# Reading a minibinder interface, substitution by substitution

A tyrosine sits on a short helix beside the exposed edge of a beta sheet, offering a partner both an aromatic ring and a hydrogen-bonding hydroxyl. It belongs to our target, a YCII-related domain-containing protein from Alphaproteobacteria.

Target sequence: MALLSEGQHLFVAELSYLAPMEEVDALIGPHRAFLKDQYAAGHFLASGAKVPRDGGVIIAIGTDIEEIEALFRLDPFYTSGVAQYRVIEFNPTMVADGLR

Starting minibinder, 94 residues: SLRAELRVDVPDLSLREKFLLYRAFVAVLAEELPGRDRKVTFGFLERARSRSPTVEVTVAVEADYDPAEGESPERFLRRVYDEAMRRMREAAAQ

Here is the predicted structure of the unmutated complex.
Amino acid sequence: MALLSEGQHLFVAELSYLAPMEEVDALIGPHRAFLKDQYAAGHFLASGAKVPRDGGVIIAIGTDIEEIEALFRLDPFYTSGVAQYRVIEFNPTMVADGLR
Amino acid sequence: SLRAELRVDVPDLSLREKFLLYRAFVAVLAEELPGRDRKVTFGFLERARSRSPTVEVTVAVEADYDPAEGESPERFLRRVYDEAMRRMREAAAQ
Repeated sequence: MALLSEGQHLFVAELSYLAPMEEVDALIGPHRAFLKDQYAAGHFLASGAKVPRDGGVIIAIGTDIEEIEALFRLDPFYTSGVAQYRVIEFNPTMVADGLR
Repeated sequence: SLRAELRVDVPDLSLREKFLLYRAFVAVLAEELPGRDRKVTFGFLERARSRSPTVEVTVAVEADYDPAEGESPERFLRRVYDEAMRRMREAAAQ
């Protein structure tokens, strides 16, 4: 089964920290638990801290931006207000070998 | 009980203004629901589309509380949000 199927889009979510790092760090455990659930469900392809670490990036797979945004709204970083999400949807018409 | 959600498109706010709004919202809500357990959502999401991108603020509350007579949960939440906006603007001006 390919990681990325015909008709699926990619969603690049940039997270930008709004709160002091102490508050962000306090929520990293719950944030990672959220990520783990989404990876297990097959919704997320990759994620990590930005360099420099003033936020993060999540790459999600799906067909409907409203459904994907609903997943992002489950993130404790989102619900607590410690990070802002900025979401870009794109149609991946070209991908590296092995993703399809 | 109280259960409400509000999603509002807001103007361009700086990161500092967004944080101040969040802090004001939490403070106003604590004043309105003193000593009560509550589940709170406060999040910012921006769609970086080609037209006029907006920042969506989602605020939500769940609590074991009955709003005042004649005030719906949505009206209560809007009132709290509006007061938070006023406090944020005041703090940002200092």

All structures here, and the effect of every sequence change, are computed rather than measured.

That tyrosine is target Tyr78. The binder's second strand runs past it, making backbone hydrogen bonds with target Thr79, Gly81, Tyr85 and Val87, while the binder's first helix covers the target loop from Leu18 to Pro20. Each trial makes substitutions in the running best binder and is ranked against it.

## Trial 1: Phe19Tyr + Leu45Met

Binder Phe19, in the first helix, rests on target Leu18, Ala19 and Pro20. Binder Leu45, in the second strand, lies against target Glu69, Tyr85 and Val87. Swapping in Phe19Tyr + Leu45Met is predicted to make a stronger binder, which becomes the running best.

Tyr19 keeps the loop contacts and adds a hydrogen bond to target Glu23. The longer, more flexible Met45 keeps leucine's partners and also reaches target Arg73 and Tyr78. Either substitution, or both, could explain the gain.

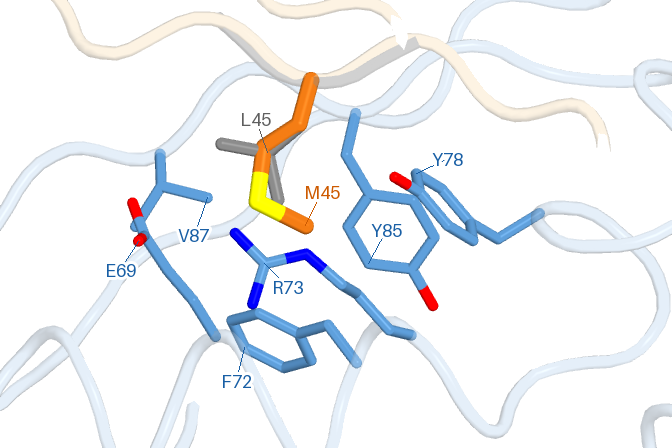
Leu45Met, with the old side chain gray, the new one orange, and target residues including Glu69, Arg73, Tyr78 and Tyr85 blue. In every panel, a dashed line is a polar contact in that particular model; the text follows the consensus of the predictions, so the two can differ.

## Trial 2: Arg7Trp + Gly43Trp

Binder Arg7, in the first strand, touches target Arg73 despite their shared charge, and Gly43, in the second, just grazes target Tyr78. Arg7Trp + Gly43Trp renders the binder far less potent in the prediction.

The variant has no reliable placement on the target. A bulky ring replacing glycine could force the paired strand away, though this trial cannot separate the two substitutions.

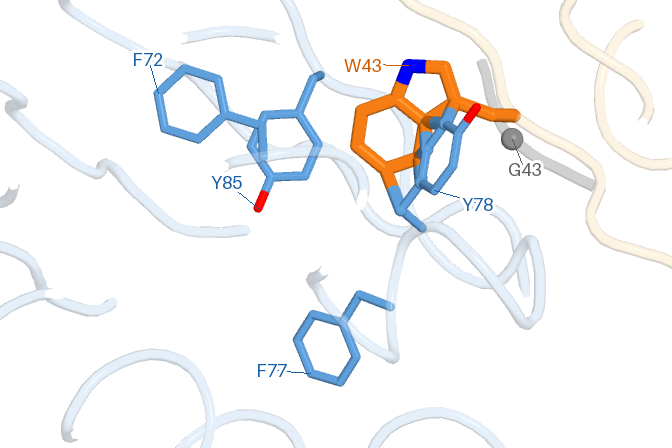
Gly43Trp with target Phe72, Phe77, Tyr78 and Tyr85.

## Trial 3: Thr41Asn

Binder Thr41, early in the second strand, leans on target Thr79. Variant Thr41Asn is predicted to behave much like the running best, so it is set aside.

Asn41 touches the same residue, suggesting that either small polar side chain can serve here.

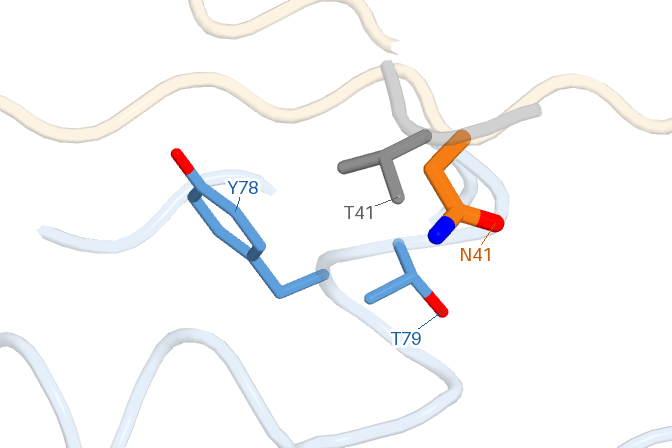
Thr41Asn with target Tyr78 and Thr79.

## Trial 4: Glu46Gly

Binder Glu46 pairs its backbone with target Tyr85 and Val87, and its side chain forms a salt bridge with target Arg86. It would seem that Glu46Gly leaves predicted affinity about where it was, and Glu46 stays.

Glycine loses the salt bridge but keeps both backbone pairings. Binder Asp12 now bridges to target Arg86, which may compensate.

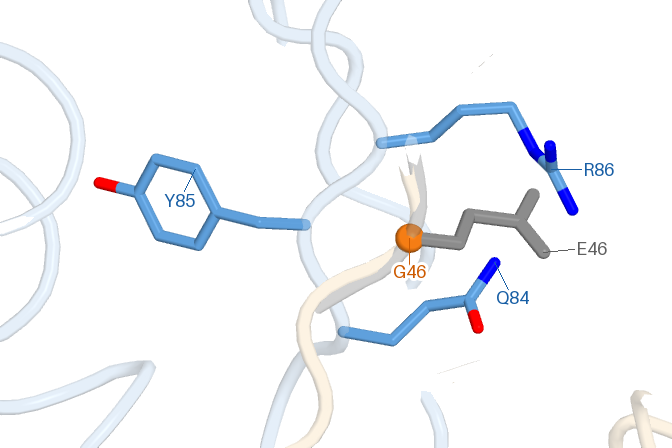
Glu46Gly with target Gln84, Tyr85 and Arg86.

## Trial 5: Leu15Pro

Binder Leu15, in the first helix, sits against target Leu18. The predicted verdict on Leu15Pro is better binding than the running best, and the substitution is carried forward.

Pro15 hardly reaches that leucine, while the backbone of binder Gly43 gains a hydrogen bond to target Tyr78. Proline often suits the start of a helix and may subtly reseat the binder, but its own contacts do not explain the gain.

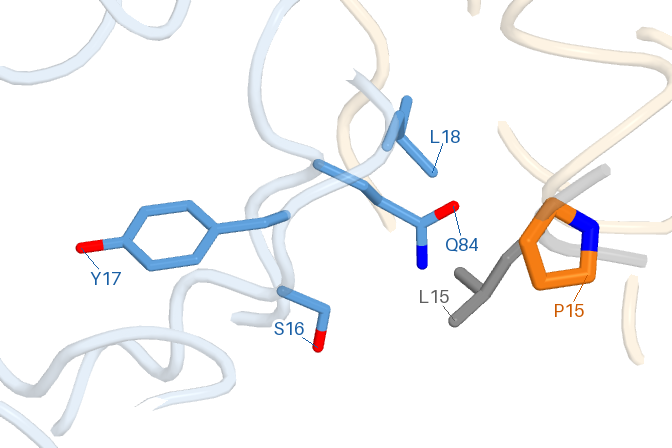
Leu15Pro with target Ser16, Tyr17, Leu18 and Gln84.

## Trial 6: Phe42Gln + Arg47Phe

In the binder's second strand, Phe42 makes backbone hydrogen bonds with target Thr79 and Gly81. Binder Arg47 touches target Ile65 and forms salt bridges with target Glu66 and Glu69. Swapping in Phe42Gln + Arg47Phe is expected to leave a far weaker binder.

No dependable bound arrangement emerges. Phenylalanine cannot supply the salt bridges, and losing the ring at position 42 might unsettle the binder's own fold, but the share of each is unknown.

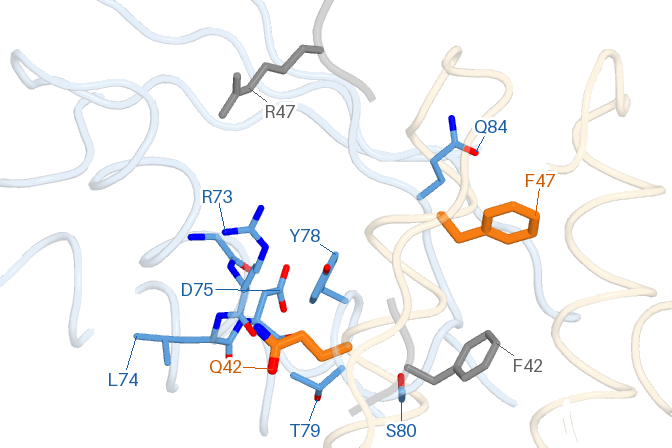
Phe42Gln + Arg47Phe laid onto the earlier design's pose, with target residues including Arg73, Tyr78, Thr79 and Gln84.

## Trial 7: Gly43Ile

Binder Gly43 has no side chain, and its backbone hydrogen-bonds to target Tyr78. Gly43Ile renders the modelled binder far less potent.

Its position on the target becomes uncertain, this time through a single substitution. The strand probably passes too close to the target to accommodate a branched side chain.

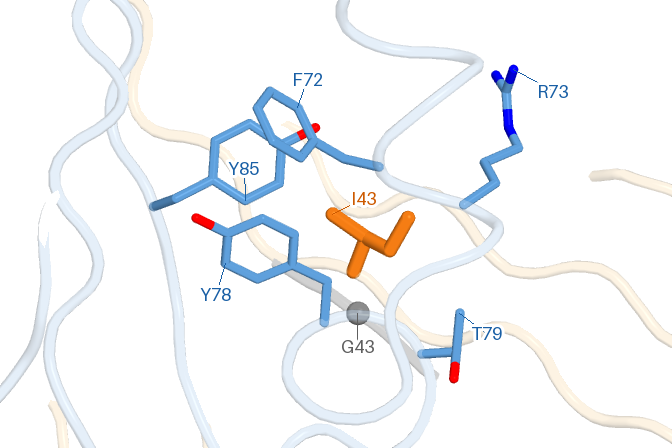
Gly43Ile with target Phe72, Arg73, Tyr78, Thr79 and Tyr85.

## Trial 8: Lys18Val

Binder Lys18, in the first helix, lies along target Leu18 and hydrogen-bonds to target Gln84. Variant Lys18Val behaves as a severely compromised binder in the prediction.

Valine still touches the leucine but cannot make the hydrogen bond. Binder Tyr19 also loses target Glu23, and binder Gly43 loses its bond to target Tyr78. Lysine's long stem and polar tip may help seat the whole helix, and valine is also a poorer helix former.

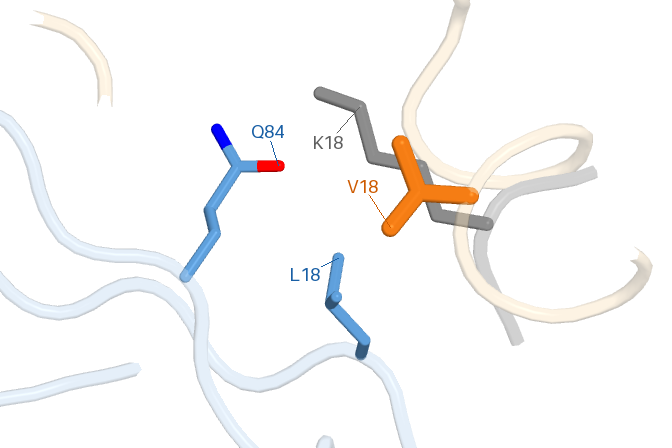
Lys18Val with target Leu18 and Gln84.

## Trial 9: Phe44Tyr

Binder Phe44 sets its ring against target Leu18 and Gln84 and pairs its backbone with target Tyr85. Phe44Tyr appears to leave computed affinity essentially unchanged, and is not kept.

Tyr44 makes the same contacts, so the extra hydroxyl seems to find room but no partner.

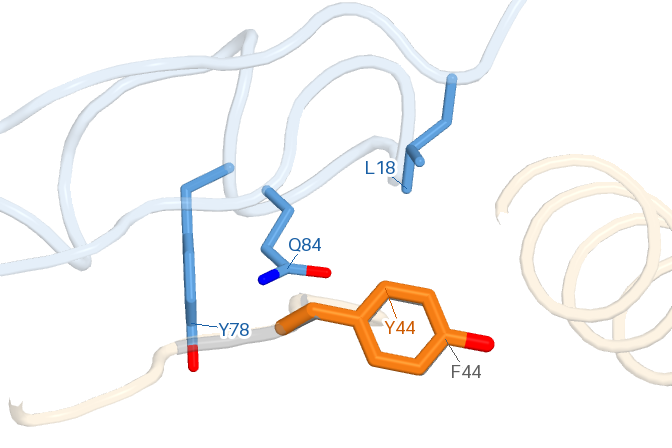
Phe44Tyr with target Leu18, Tyr78 and Gln84.

## Trial 10: Arg7Trp + Arg49Met

Binder Arg7 rests on target Arg73, while Arg49, in the loop after the second strand, has no lasting target contact. For Arg7Trp + Arg49Met, the prediction is worse binding than the running best.

Trp7 still touches target Arg73, now without charge repulsion, and Met49 reaches target Ile88. These contacts look favorable and leave the decline unexplained. The binder does keep a defined placement with Trp7, which points to Gly43Trp as the larger problem in trial 2.

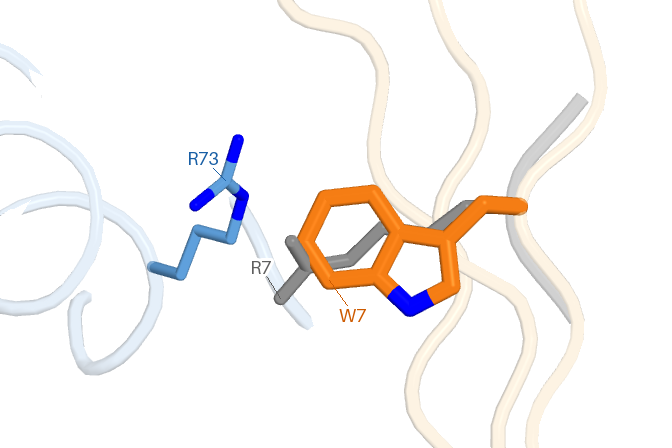
Arg7Trp with target Arg73.

## Trial 11: Arg7Pro + Ala48Gln

Binder Arg7, next to target Arg73, now changes together with loop residue Ala48, whose backbone bonds to target Val87. Swapping in Arg7Pro + Ala48Gln is predicted to weaken binding.

Pro7 makes no consistent contact with the target. Gln48 touches target Ile88 but gives up the backbone bond. That loss could be responsible, as could proline's tendency to disrupt a strand.

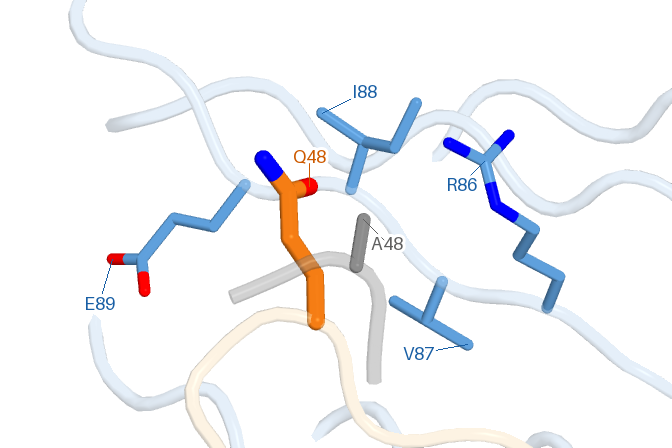
Ala48Gln with target Arg86, Val87, Ile88 and Glu89.

## Trial 12: Glu46Gly + Thr58Phe

Binder Glu46 pairs with target Tyr85 and Val87 and touches target Arg86. Binder Thr58, in the third strand, contacts and hydrogen-bonds to target Tyr78. Glu46Gly + Thr58Phe renders the binder less potent, as modelled.

Phe58 meets the tyrosine without a hydrogen bond, binder Gly43 loses its bond there too, and Gly46 no longer pairs with target Val87. Since Glu46Gly alone is neutral in trial 4, suspicion falls on Thr58Phe or the combination, although that comparison predates Pro15.

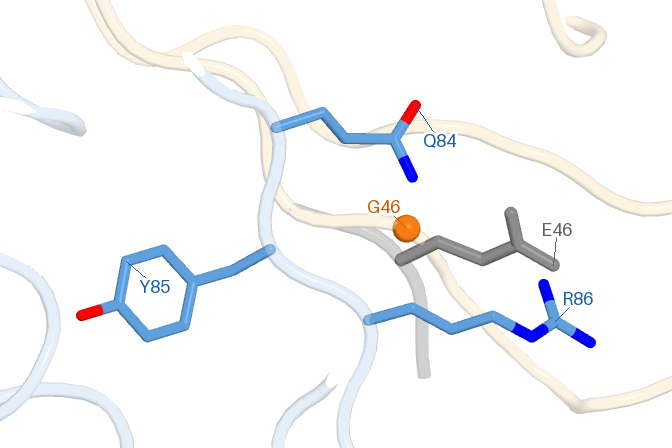
Glu46Gly beside target Gln84, Tyr85 and Arg86.

## Trial 13: Arg47Val

Binder Arg47 lies against target Ile65 and pairs its charge with target Glu66 and Glu69. Variant Arg47Val is predicted to be roughly equivalent to the running best, which keeps its arginine.

Val47 only brushes target Glu69, and the backbone bonds to target Val87 disappear. Binder Arg49 takes up a salt bridge with that glutamate, perhaps offsetting the losses. Losing Arg47's charge therefore seems insufficient to explain trial 6.

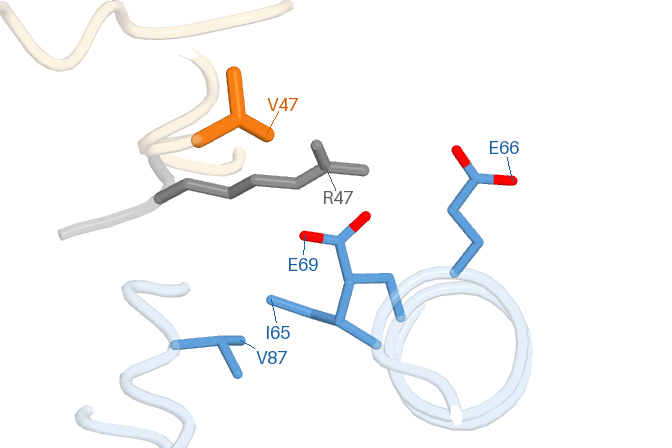
Arg47Val with target Ile65, Glu66, Glu69 and Val87.

## Trial 14: Tyr22Asn

Binder Tyr22, in the first helix, presses on target Ser80 and hydrogen-bonds to its backbone. It would seem that Tyr22Asn leaves predicted affinity higher, and the variant becomes the running best.

Asn22 keeps the hydrogen bond without the packing. A compact polar group may fit more easily here, but no new contact accounts for the gain, and a few are lost, including binder Gly43's bond to target Tyr78.

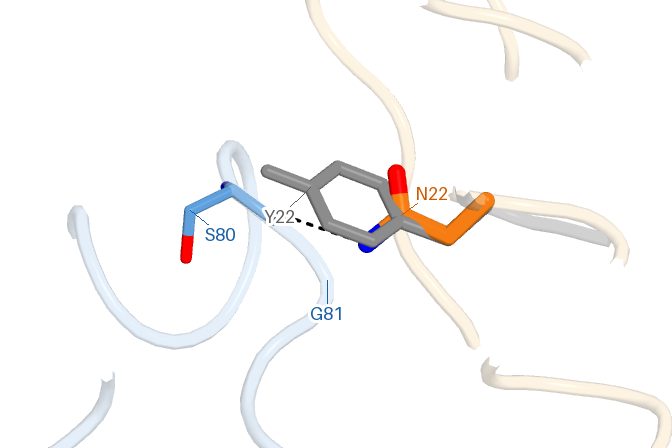
Tyr22Asn with target Ser80 and Gly81.

## Trial 15: Tyr19Phe + Phe44Met

Binder Tyr19 covers target Leu18 to Pro20 and bonds to target Glu23, while binder Phe44 touches target Leu18 and Gln84. Expected binding for Tyr19Phe + Phe44Met is about equal to that of the running best, so neither is adopted.

Phe19 loses target Leu18 and Glu23, but binder Arg23 forms a salt bridge with that glutamate, possibly standing in for the hydroxyl. Met44 preserves the old contacts, suggesting that position 44 does not need a ring.

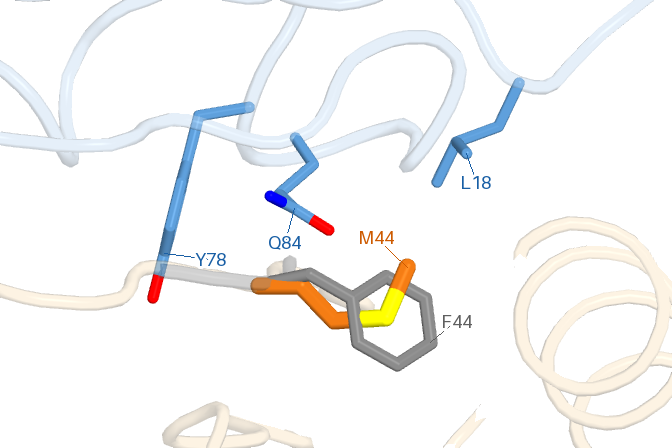
Phe44Met with target Leu18, Tyr78 and Gln84.

## Trial 16: Glu46Ser

Binder Glu46 has backbone bonds to target Tyr85 and Val87 and a salt bridge to target Arg86. Swapping in Glu46Ser is predicted to leave an about equally good binder, and the running best stands.

Serine keeps the backbone bonds and drops the salt bridge. As with glycine, the backbone appears to do most of the work at this position.

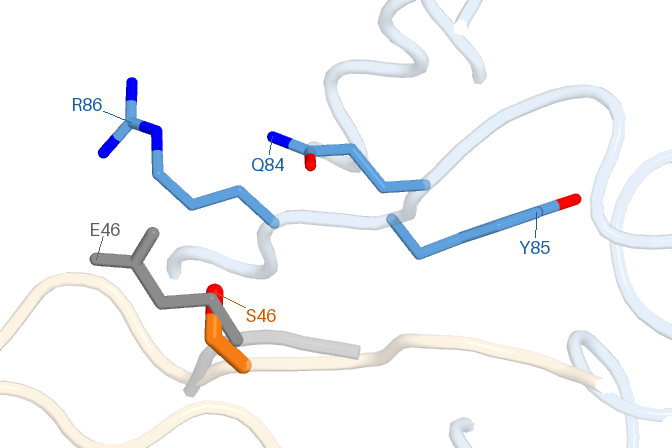
Glu46Ser with target Gln84, Tyr85 and Arg86.

## Trial 17: Gly43Gln

In the running best, binder Gly43 makes only glancing contact with target Tyr78. Gly43Gln renders predicted binding far weaker.

The binder finds no trustworthy position on the target. A flexible polar side chain thus fares much like a branched hydrophobic one, which suggests that the obstacle is lack of space.

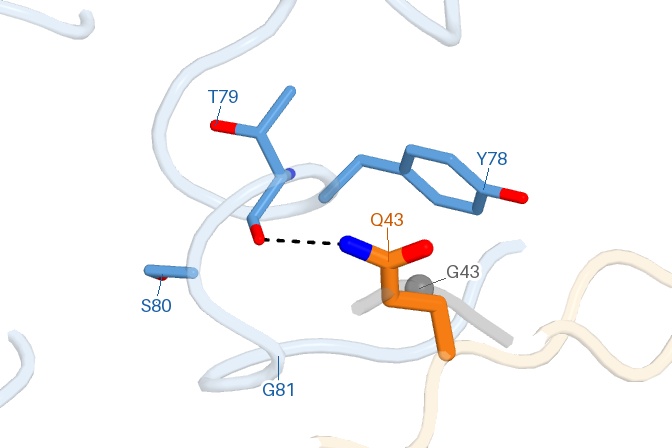
Gly43Gln with target Tyr78, Thr79, Ser80 and Gly81.

## Trial 18: Asp9Glu

Binder Asp9, in the first strand, has no persistent contact with the target. Variant Asp9Glu behaves about like the running best in the prediction, and is not kept.

Glu9 also stays clear of the target, so a slightly longer acid probably matters little. Binder Gly43 regains its hydrogen bond to target Tyr78 without evident benefit.

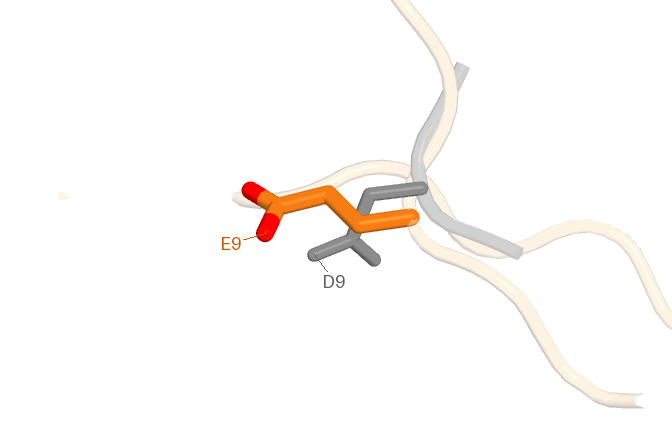
Asp9Glu, with no target residue close enough to be drawn.

## The final design: Leu15Pro + Phe19Tyr + Tyr22Asn + Leu45Met

The best design overall is the variant from trial 14, which is predicted to bind far better than the start and has a confidently modelled interface.

Final sequence: SLRAELRVDVPDLSPREKYLLNRAFVAVLAEELPGRDRKVTFGFMERARSRSPTVEVTVAVEADYDPAEGESPERFLRRVYDEAMRRMREAAAQ

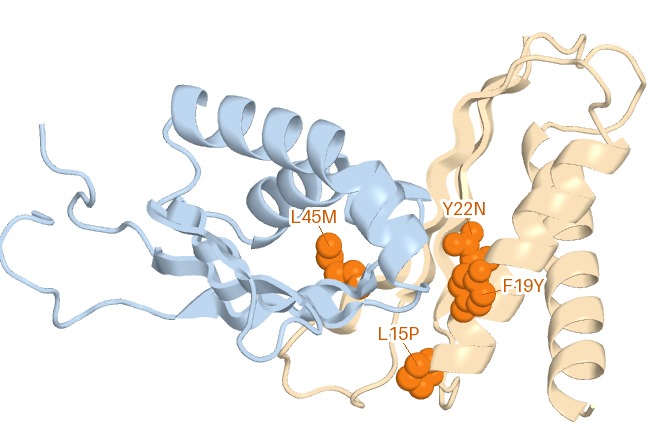
The final complex, with the target pale blue, the binder pale orange and side chains that differ from the start as orange spheres.

## What this target wants from a binder

The predictions favor a strand that pairs its backbone with target Thr79, Gly81, Tyr85 and Val87, with glycine at binder position 43 where it passes target Tyr78. Hydrophobic side chains follow: phenylalanine, tyrosine or methionine at 44 against target Leu18 and Gln84, and methionine at 45 reaching toward target Arg73 and Tyr78, though its benefit is seen only together with Tyr19. Binder positions 41, 46 and 47 tolerate the single substitutions tried, and the salt bridges at 46 and 47 appear individually dispensable.

On the binder's helix, the predictions favor proline at 15, lysine at 18 to reach target Gln84, an aromatic ring at 19 over the target's Leu18 loop, and asparagine at 22 bonding to the backbone of target Ser80. In the third strand, threonine at 58 offers a hydrogen bond to target Tyr78 and seems worth keeping.

The clearest things to avoid are bulk at binder position 43 and valine in place of Lys18. Replacing binder Arg7, Phe42, Ala48, Arg49 or Thr58, or putting phenylalanine at 47, also calls for caution, although those predicted losses all come from paired substitutions.